Designing a minibinder for a Pseudomonas HpcH/HpaI aldolase/citrate lyase family protein

Target sequence: MQLSECGEPLWLIIETAIGAATLSLLSATPGVERLCFGSIDMAVDLALEEGTQGGQSMLNTLRAGVMLHSKLNGLEPPLDGVYPAIADVSGLAALVKNSHGIGFGGVLCIHPSQISVIHESLAPALEEVDWARRVREAPLNQPGAFKMDGRMIDAPVLARADRIISLASLSHTSQR

Starting binder: MEKLLKRYEELKKEGYKVVMFVNDDGSLNLFAYKDNNFIKSFIYYDGKLYEYDPNGDLIRIYE

Predicted structure:
């Protein structure tokens, strides 16, 4: 990607040890809108064994750094990199759930067939949707922080409920 | 979604380098580049396809 002074989006891919070590500089660079995490090239650069718990823990540590520096500099939430095994639906779903759980804002695709897998992986479980709807309806009848199902419901929990409902609406809007 | 996938194939045939991604809000995005210059983008969201110029200004909505 190249730097832009005219409002064109500039995205930087963090895919090397040097990139990770200089996140504070890269994320503060004028014109940068978003960071991407290049896990494949990162694993090569660091000689990680991705199939091991240690390799995955290292990649997630680096993802956390990308997320933190994106937030600190007001960038868009970062994108996770492509999943090259196009036929591996369960692996892609696991990547998407992991990235979302770390706070990443999306995932790059290498093939259109990955889109439905990503959408389904982002869809909340029906139990979570039911919970979120009950939480959202409850504030109309109760003051600020309140208790439901043995748990305190406050502003952060309400925000989580709203996000769940938003994701569920996108998953079910085009039944036809 | 069918409209966006058709756009993806058309862009590839026209010689664009296409970056495709899904944001966590469920939107599907295409960024189209030619000669390393960002030329246009498309967003599919809530059943509609939106087209933007390189400055981010909305050009067209396809319903």
């Amino acid at each position: 990607m190249q730097l832009s002074e005219c409002g064109e989006p500039l995205w930087l891919i963090i895919e090397t040890a040097i990139g990770a070590a200089t996140l504070s500089l890269l994320s503060a660079t004028p014109g940068v809108e978003r960071l991407c995490f290049g896990s494949i090239d990162m694993a090569v650069d660091l000689a990680l064994e991705e199939g091991t718990q240690g390799g995955q823990s290292m990649l997630n540590t680096l993802r956390a750094g990308v997320m933190l520096h994106s937030k600190l500099n007001g960038l868009e939430p970062p994108l996770d990199g492509v999943y090259p095994a196009i036929a591996d639906v369960s692996g892609l779903a696991a990547l998407v759930k992991n990235s979302h759980g770390i706070g990443f804002g999306g995932v790059l695709c290498i093939h259109p067939s990955q889109i439905s897998v990503i959408h389904e992986s982002l869809a909340p479980a029906l139990e979570e949707v039911d919970w979120a709807r009950r939480v959202r309806e409850a504030p109309l009848n109760q003051p600020g922080a309140f208790k439901m199902d043995g748990r305190m419901i406050d502003a952060p929990v309400l925000a989580r409920a709203d996000r769940i409902i938003s994701l569920a609406s996108l998953s079910h809007t085009s039944q036809r | 979604m069918e409209k966006l996938l058709k756009r993806y194939e058309e862009l590839k045939k026209e010689g664009y380098k296409v970056v495709m991604f899904v944001n966590d809000d469920g939107s599907l995005n295409l960024f189209a580049y030619k000669d390393n210059n960002f030329i246009k983008s498309f967003i599919y969201y809530d059943g509609k396809l939106y087209e933007y110029d390189p400055n981010g200004d909305l050009i067209r909505i396809y319903e």

All structures and binding changes described here are computer predictions, not laboratory observations.

1. The starting binder has no reliable placement on the target, so its loop residue N36 has no contacts to assign. Could N36->Q cost it predicted grip? No, the grip stays about the same. The longer amide leaves the placement uncertain, and the starting design remains the running best.

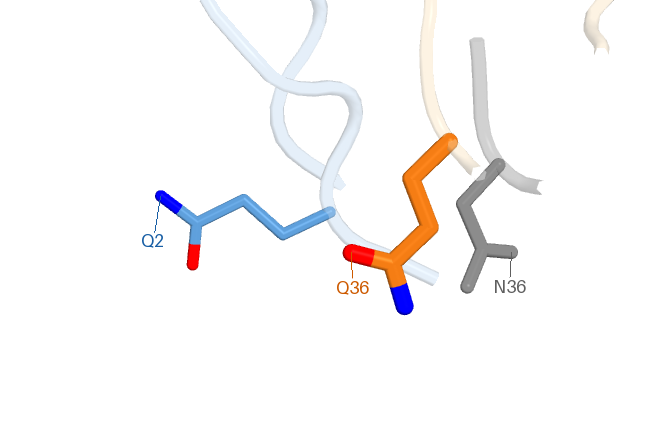
N36->Q near target Q2, with the old side chain in gray, the new one in orange and target residues in blue. Here and below, any dashes link polar atoms that lie close in one sampled model; a bond that most other predictions lack is treated as absent in the text.

2. Binder V19 and F21, in the first strand, also lack dependable contacts. True or false: V19->W/F21->M would favor predicted binding. False; it would disfavor it. The binder still has no settled position, so contacts cannot explain the decline.

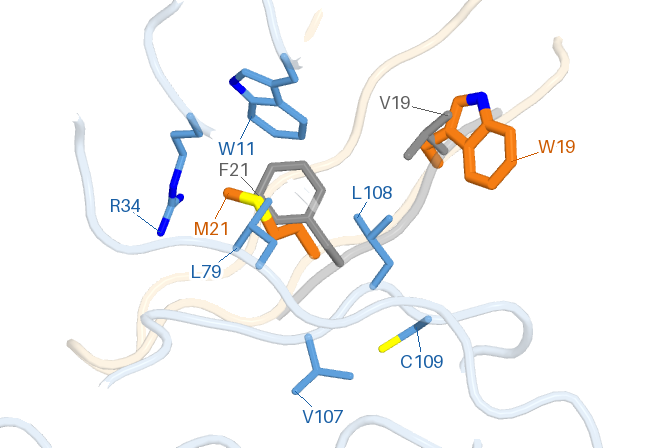
V19->W/F21->M with target W11, R34, L79 and V107 to C109.

3. Binder D24 is a charged loop residue with no established partner. If we make D24->Y, do we lose predicted affinity? No, we gain it, and this becomes the running best. The binder now docks, with Y24 against target V96, S99, H100, F104 to V107, I118 and L122. It hydrogen-bonds to target S99 and pairs its backbone with target G105. An aromatic ring with a polar tip probably suits this largely nonpolar pocket.

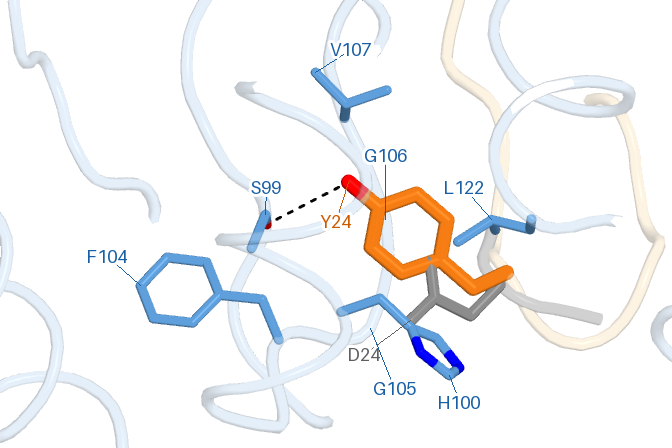
D24->Y with target S99, H100, F104 to V107 and L122.

4. Binder M1 rests on target I115, while N37, in the third strand, has no lasting contact. Does M1->F/N37->Q at least equal the running best in predicted binding? Yes, it roughly matches it, but is not carried forward. F1 still meets target I115 and Q37 finds no partner, so the ring seems to add little.

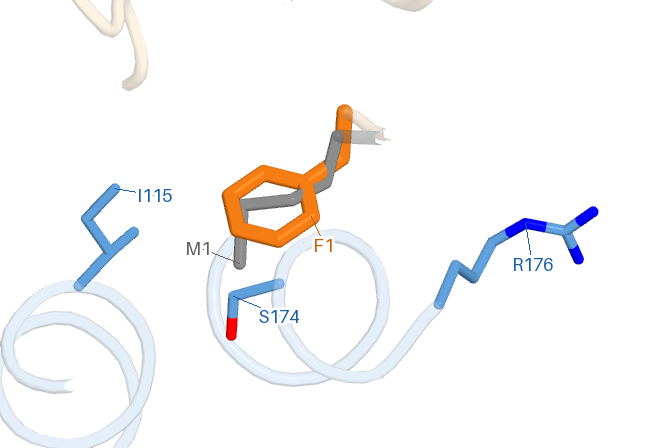
M1->F with target I115, S174 and R176.

5. Binder Y24 fills the pocket around target H100 and F104 and bonds to target S99. Is Y24->L positive, negative or null for predicted affinity? Strongly negative, most likely. The binder loses its defined placement. Leucine is nonpolar but shorter and lacks a hydroxyl, which suggests that this pocket needs more than hydrophobicity.

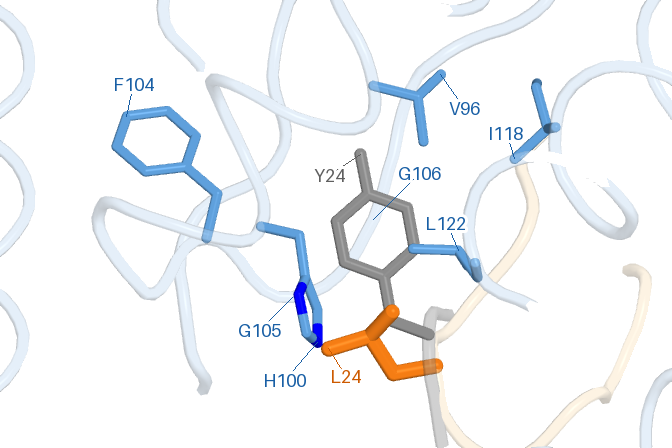
Y24->L with target V96, H100, F104 to G106, I118 and L122.

6. Binder N23 ends the first strand and hydrogen-bonds to target R34, beside Y24 in its pocket. Can N23->S/Y24->N out-bind the running best in the model? No, it falls short. Docking becomes uncertain again. Losing the ring is a likely cause, though the shorter serine may contribute.

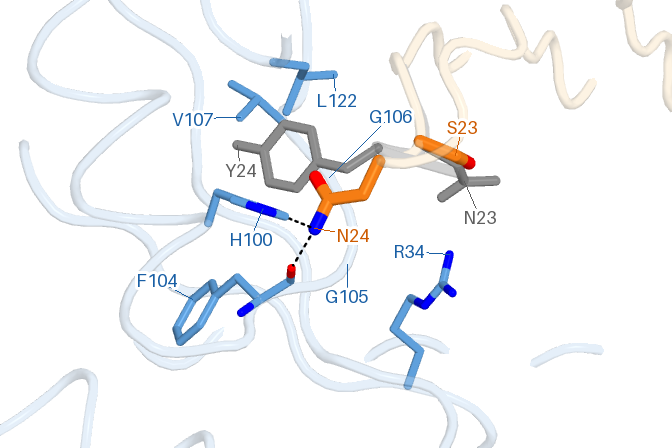
N23->S/Y24->N with target R34, H100, F104 to V107 and L122.

7. In the binder's third strand, N37 has no regular partner and F38 lies against target G7 and E8. Could N37->K/F38->Y weaken the predicted grip? No, it stays about as before, and the running best stands. K37 gains no contact and Y38 only grazes the same loop, suggesting that this packing matters little.

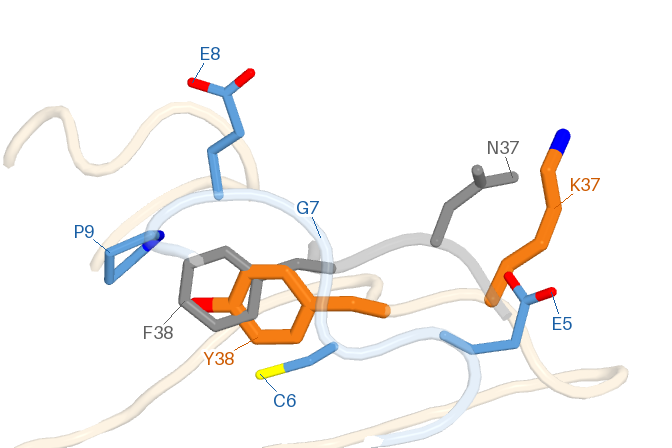
N37->K/F38->Y with target E5 to P9.

8. Binder F31, in the second strand, touches target P9 and W11, and F38 touches target G7 and E8. True or false: F31->I/F38->W would favor predicted binding. False; it would be essentially unaffected, so neither mutation is kept. I31 retains target W11, W38 takes over target P9, and binder Y33 leaves target G7. This edge appears to tolerate rearranged nonpolar contacts.

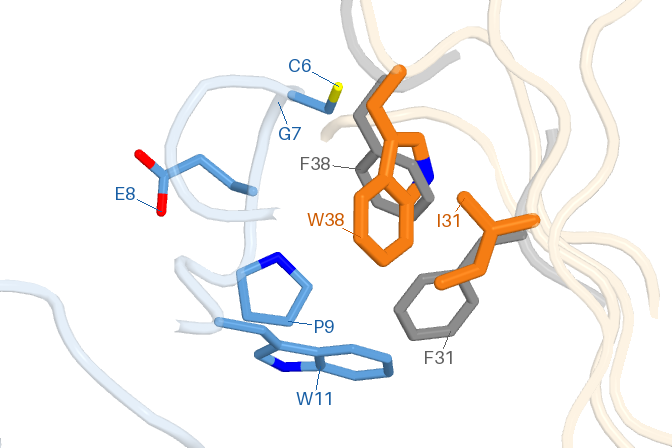
F31->I/F38->W with target C6 to P9 and W11.

9. Binder N23 hydrogen-bonds to target R34, and second-strand L28 lies on target I115 and H119. If we make N23->E/L28->A, does predicted affinity fall? No, it rises, giving a new running best. E23 forms a salt bridge with target R34, while A28 keeps only target I115. Binder V22 picks up target H119, Y24 bonds to the backbone of target G106, and F31 leaves target P9. The charge pair is an attractive explanation, but neither mutation is tested alone.

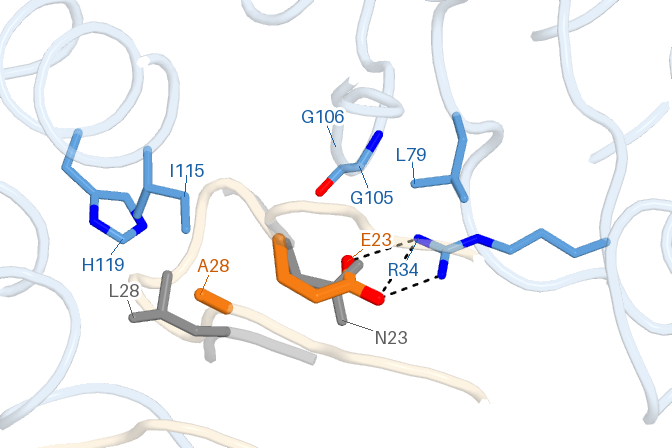
N23->E/L28->A with target R34, L79, G105, G106, I115 and H119.

10. Binder D46, in a loop, just brushes target T173. Does D46->K bind at least as well as the running best in the model? Yes, about equally, though it is not adopted. K46 has no persistent contact, so this position is probably too peripheral for its charge to matter.

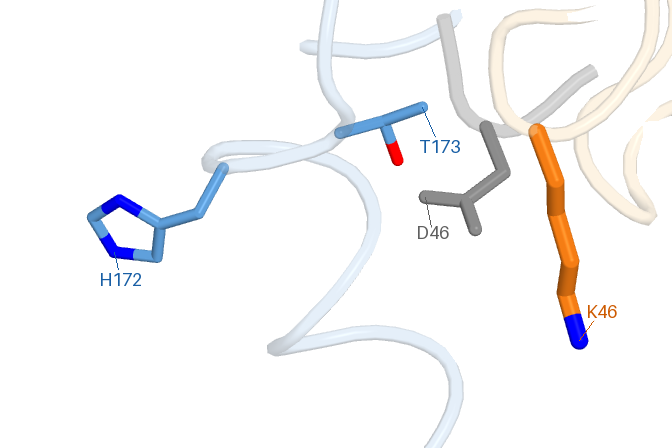
D46->K with target H172 and T173.

11. Binder A28 touches target I115. Is A28->V positive, negative or null for predicted affinity? Positive, most likely, and it joins the running best. V28 meets the same residue. Binder F31 regains target P9, while V22 loses target H119 and Y24 loses target I118. Valine may fit more snugly than alanine, and its branched side chain suits a strand.

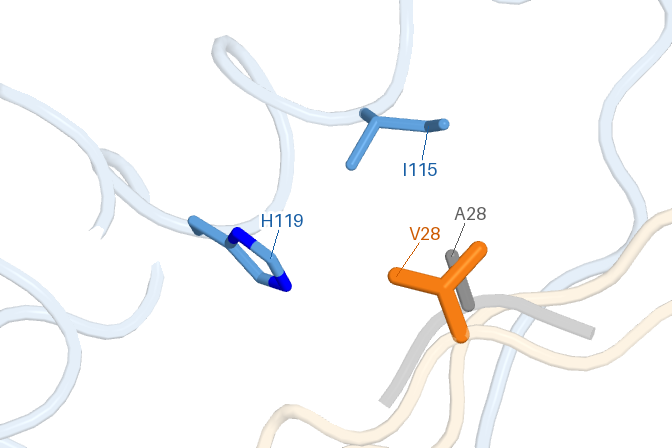
A28->V with target I115 and H119.

12. Binder Y24 occupies its pocket, and F31 covers target P9 and W11. Can Y24->L/F31->N beat the running best in predicted binding? No, it falls short. L24 keeps the backbone bond to target G105 but packs only there and on target H100, while N31 scarcely reaches target W11. Both sites lose nonpolar contact, so either could be responsible.

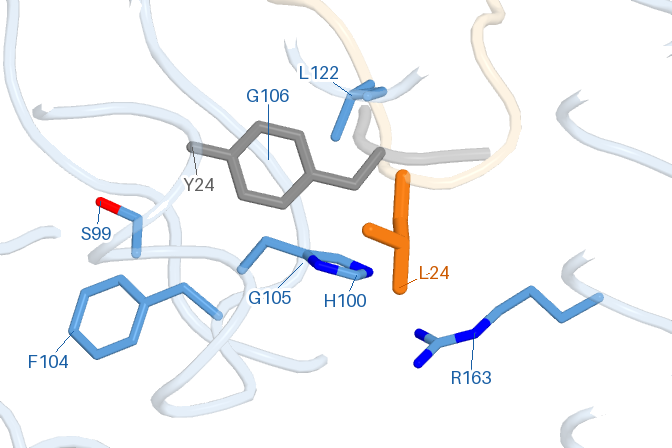
Y24->L with target S99, H100, F104 to G106, L122 and R163.

13. Binder F38 lies on target E8 and P9, with a backbone hydrogen bond to E8. Could F38->L loosen the predicted grip? No, it holds about steady, and the running best is unchanged. The bond survives, but the packing goes, as does binder F31's contact with target P9. The ring at binder position 38 seems dispensable.

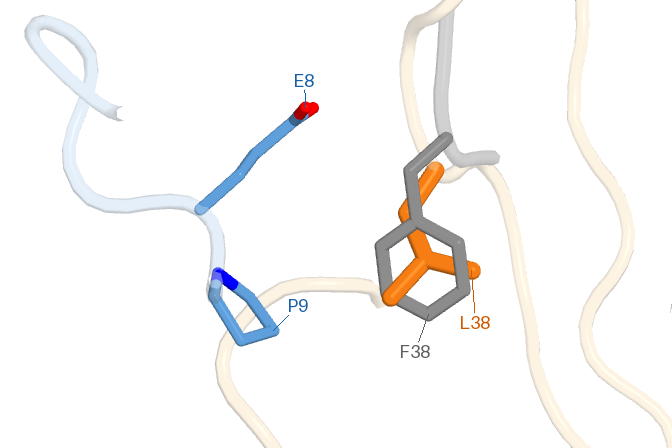
F38->L with target E8 and P9.

14. Binder loop residue D25 skims target R163 and L170, while second-strand Y33 has no stable contact. True or false: D25->Y/Y33->L would favor predicted binding. False; it would disfavor it. Y25 bonds to target H100 and S166 and packs on H100, R163 and L167, and L33 stays unengaged. Binder Y24 regains target I118, but the bonds from Y24 to target G106 and from binder G26 to target H119 disappear. The added ring may disturb the anchoring loop.

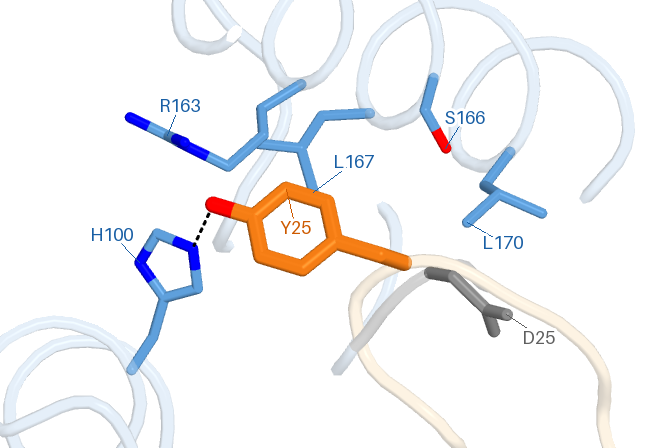
D25->Y with target H100, R163, S166, L167 and L170.

15. Binder Y8, in the helix, rests on target P112, and the backbone of G26, starting the second strand, bonds to target H119. If we make Y8->H/G26->N, do we lose predicted affinity? Yes, it falls. H8 hardly reaches target P112, although N26 keeps its bond and packs on target H119, and binder Y24 regains target I118. Poorer cover of the proline or the loss of glycine's flexibility could be the cause.

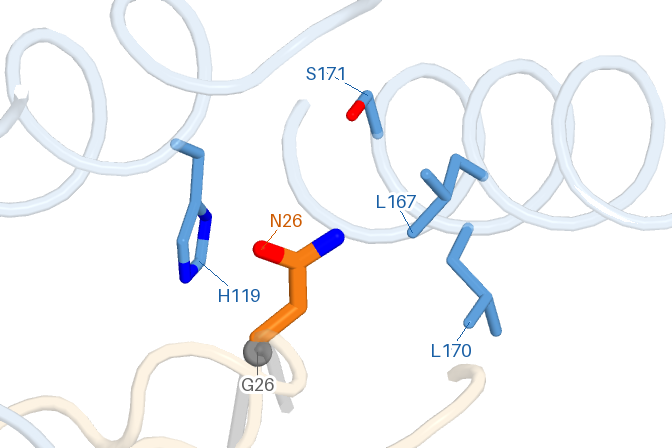
G26->N with target H119, L167, L170 and S171.

16. Binder M20, in the first strand, pairs its backbone with target C109 and packs on C109, H111 and P112. Binder V28 touches target I115. Does M20->V/V28->Q at least match the running best in predicted binding? No, it falls far short. V20 loses target H111, Q28 spans target I115 and H119, and binder G26 loses its bond to H119. New packing by binder M1, Y8 and V22 does not compensate. Shortening the methionine and putting an amide against isoleucine may both hurt.

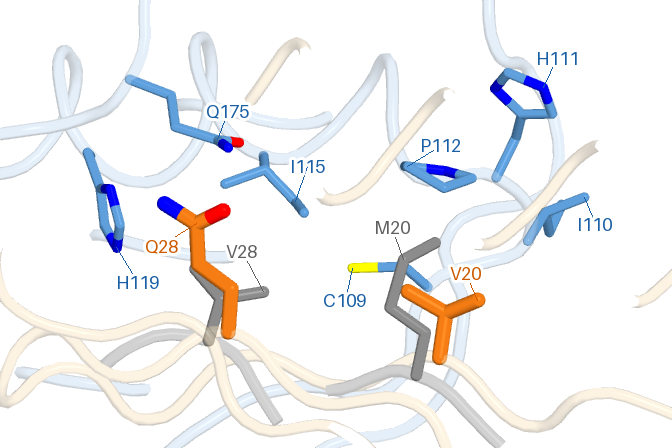
M20->V/V28->Q with target C109 to P112, I115 and H119.

17. In the binder's first strand, F21 lies on target W11, L79 and L108. Binder V22 pairs its backbone with target V107 and touches I115 and I118. Is F21->Y/V22->A positive, negative or null for predicted affinity? Positive, most likely, and both mutations enter the running best. Y21 keeps the same partners, and A22 gives up only target I115. The backbone bond to target H119 passes from binder G26 to E23, Y24 regains target I118, and F31 trades target W11 for C6. A smaller residue may let the strand settle better, though the two effects cannot be separated.

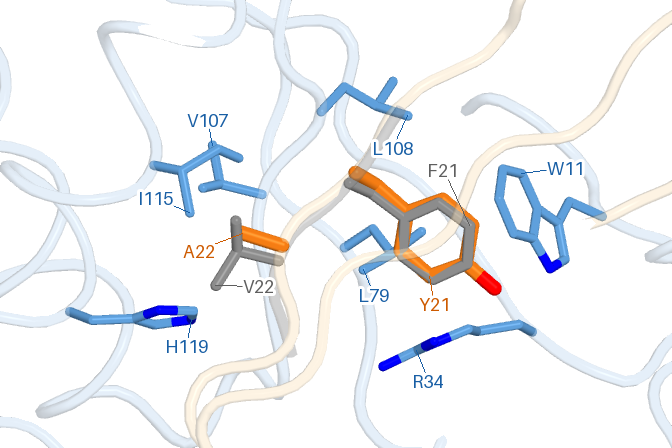
F21->Y/V22->A with target W11, R34, L79, V107, L108, I115 and H119.

18. Binder L5, in the helix, touches target P112, while loop residue G47 has no steady partner. Can L5->T/G47->D out-bind the running best in the model? Yes, it can, and it takes over. T5 stays on target P112, D47 lies against target R176, and binder Y8 gains a hydrogen bond to the backbone of target I110. A smaller helix residue may permit that bond, and an acid near arginine may help, although no salt bridge appears.

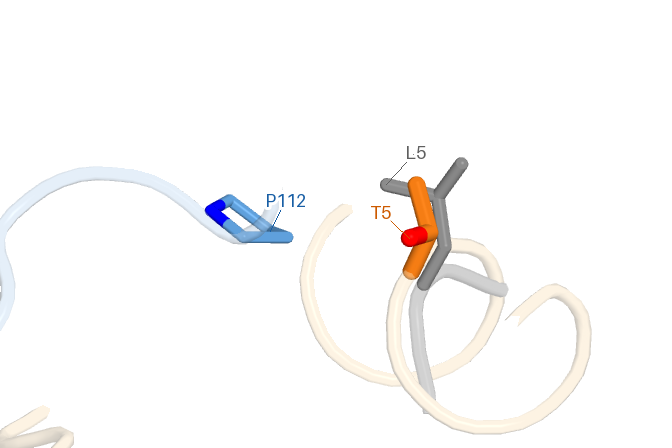
L5->T with target P112.

19. Binder Y24 fills its pocket and bonds to target S99, G105 and G106, while F31 lies on target C6, E8 and P9. Could Y24->W/F31->Y cost predicted grip? Yes, the grip loosens sharply. W24 packs on the same residues but trades the bonds to target S99 and G106 for one to the backbone of F104. Y31 bonds to and touches only target E8. Binder S27, S41 and I43 lose contacts with target M1, C6 and L3, respectively. Altered pocket bonding and a looser hold on the target's N-terminus could each contribute.

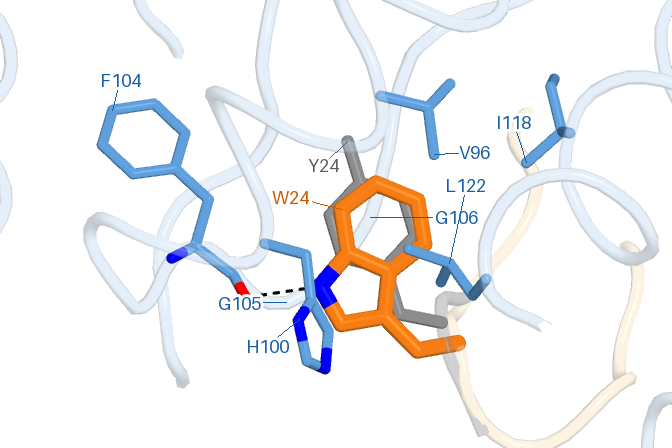
Y24->W with target V96, H100, F104 to G106, I118 and L122.

The best design overall is number 18, which carries L5->T/F21->Y/V22->A/N23->E/D24->Y/L28->V/G47->D. It docks confidently and is predicted to bind far better than the start.

Final binder: MEKLTKRYEELKKEGYKVVMYAEYDGSVNLFAYKDNNFIKSFIYYDDKLYEYDPNGDLIRIYE

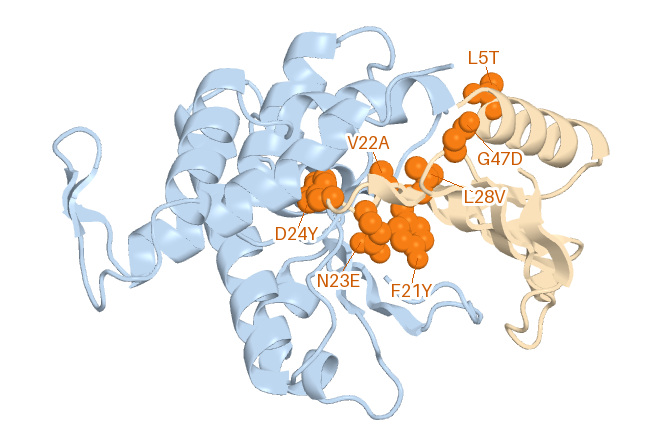
The final complex, with the target in pale blue, the binder in pale orange and side chains that differ from the start as orange spheres.

Above all, the predictions favor tyrosine at binder position 24, filling the pocket between target V96, H100, F104, I118 and L122 and bonding to S99. Beside it, they favor a strand paired with target V107 and C109. This strand carries a long nonpolar side chain at 20, an aromatic at 21 over target W11, L79 and L108, a small residue at 22, and glutamate at 23 facing target R34. Valine at binder 28 suits target I115, and the binder's T5 and Y8 cover target P112. Support for most of these comes from paired mutations, with only Y24 and V28 isolated as gains.

The binder's later strands hold the target's N-terminal loop, where modest nonpolar swaps at binder 31 and 38 are tolerated. Binder positions 1, 37 and 46 seem to offer little. The predictions argue against replacing Y24 and, less certainly, against a bulky residue at 25, a shorter one at 20, or polar amides at 26, 28 and 31.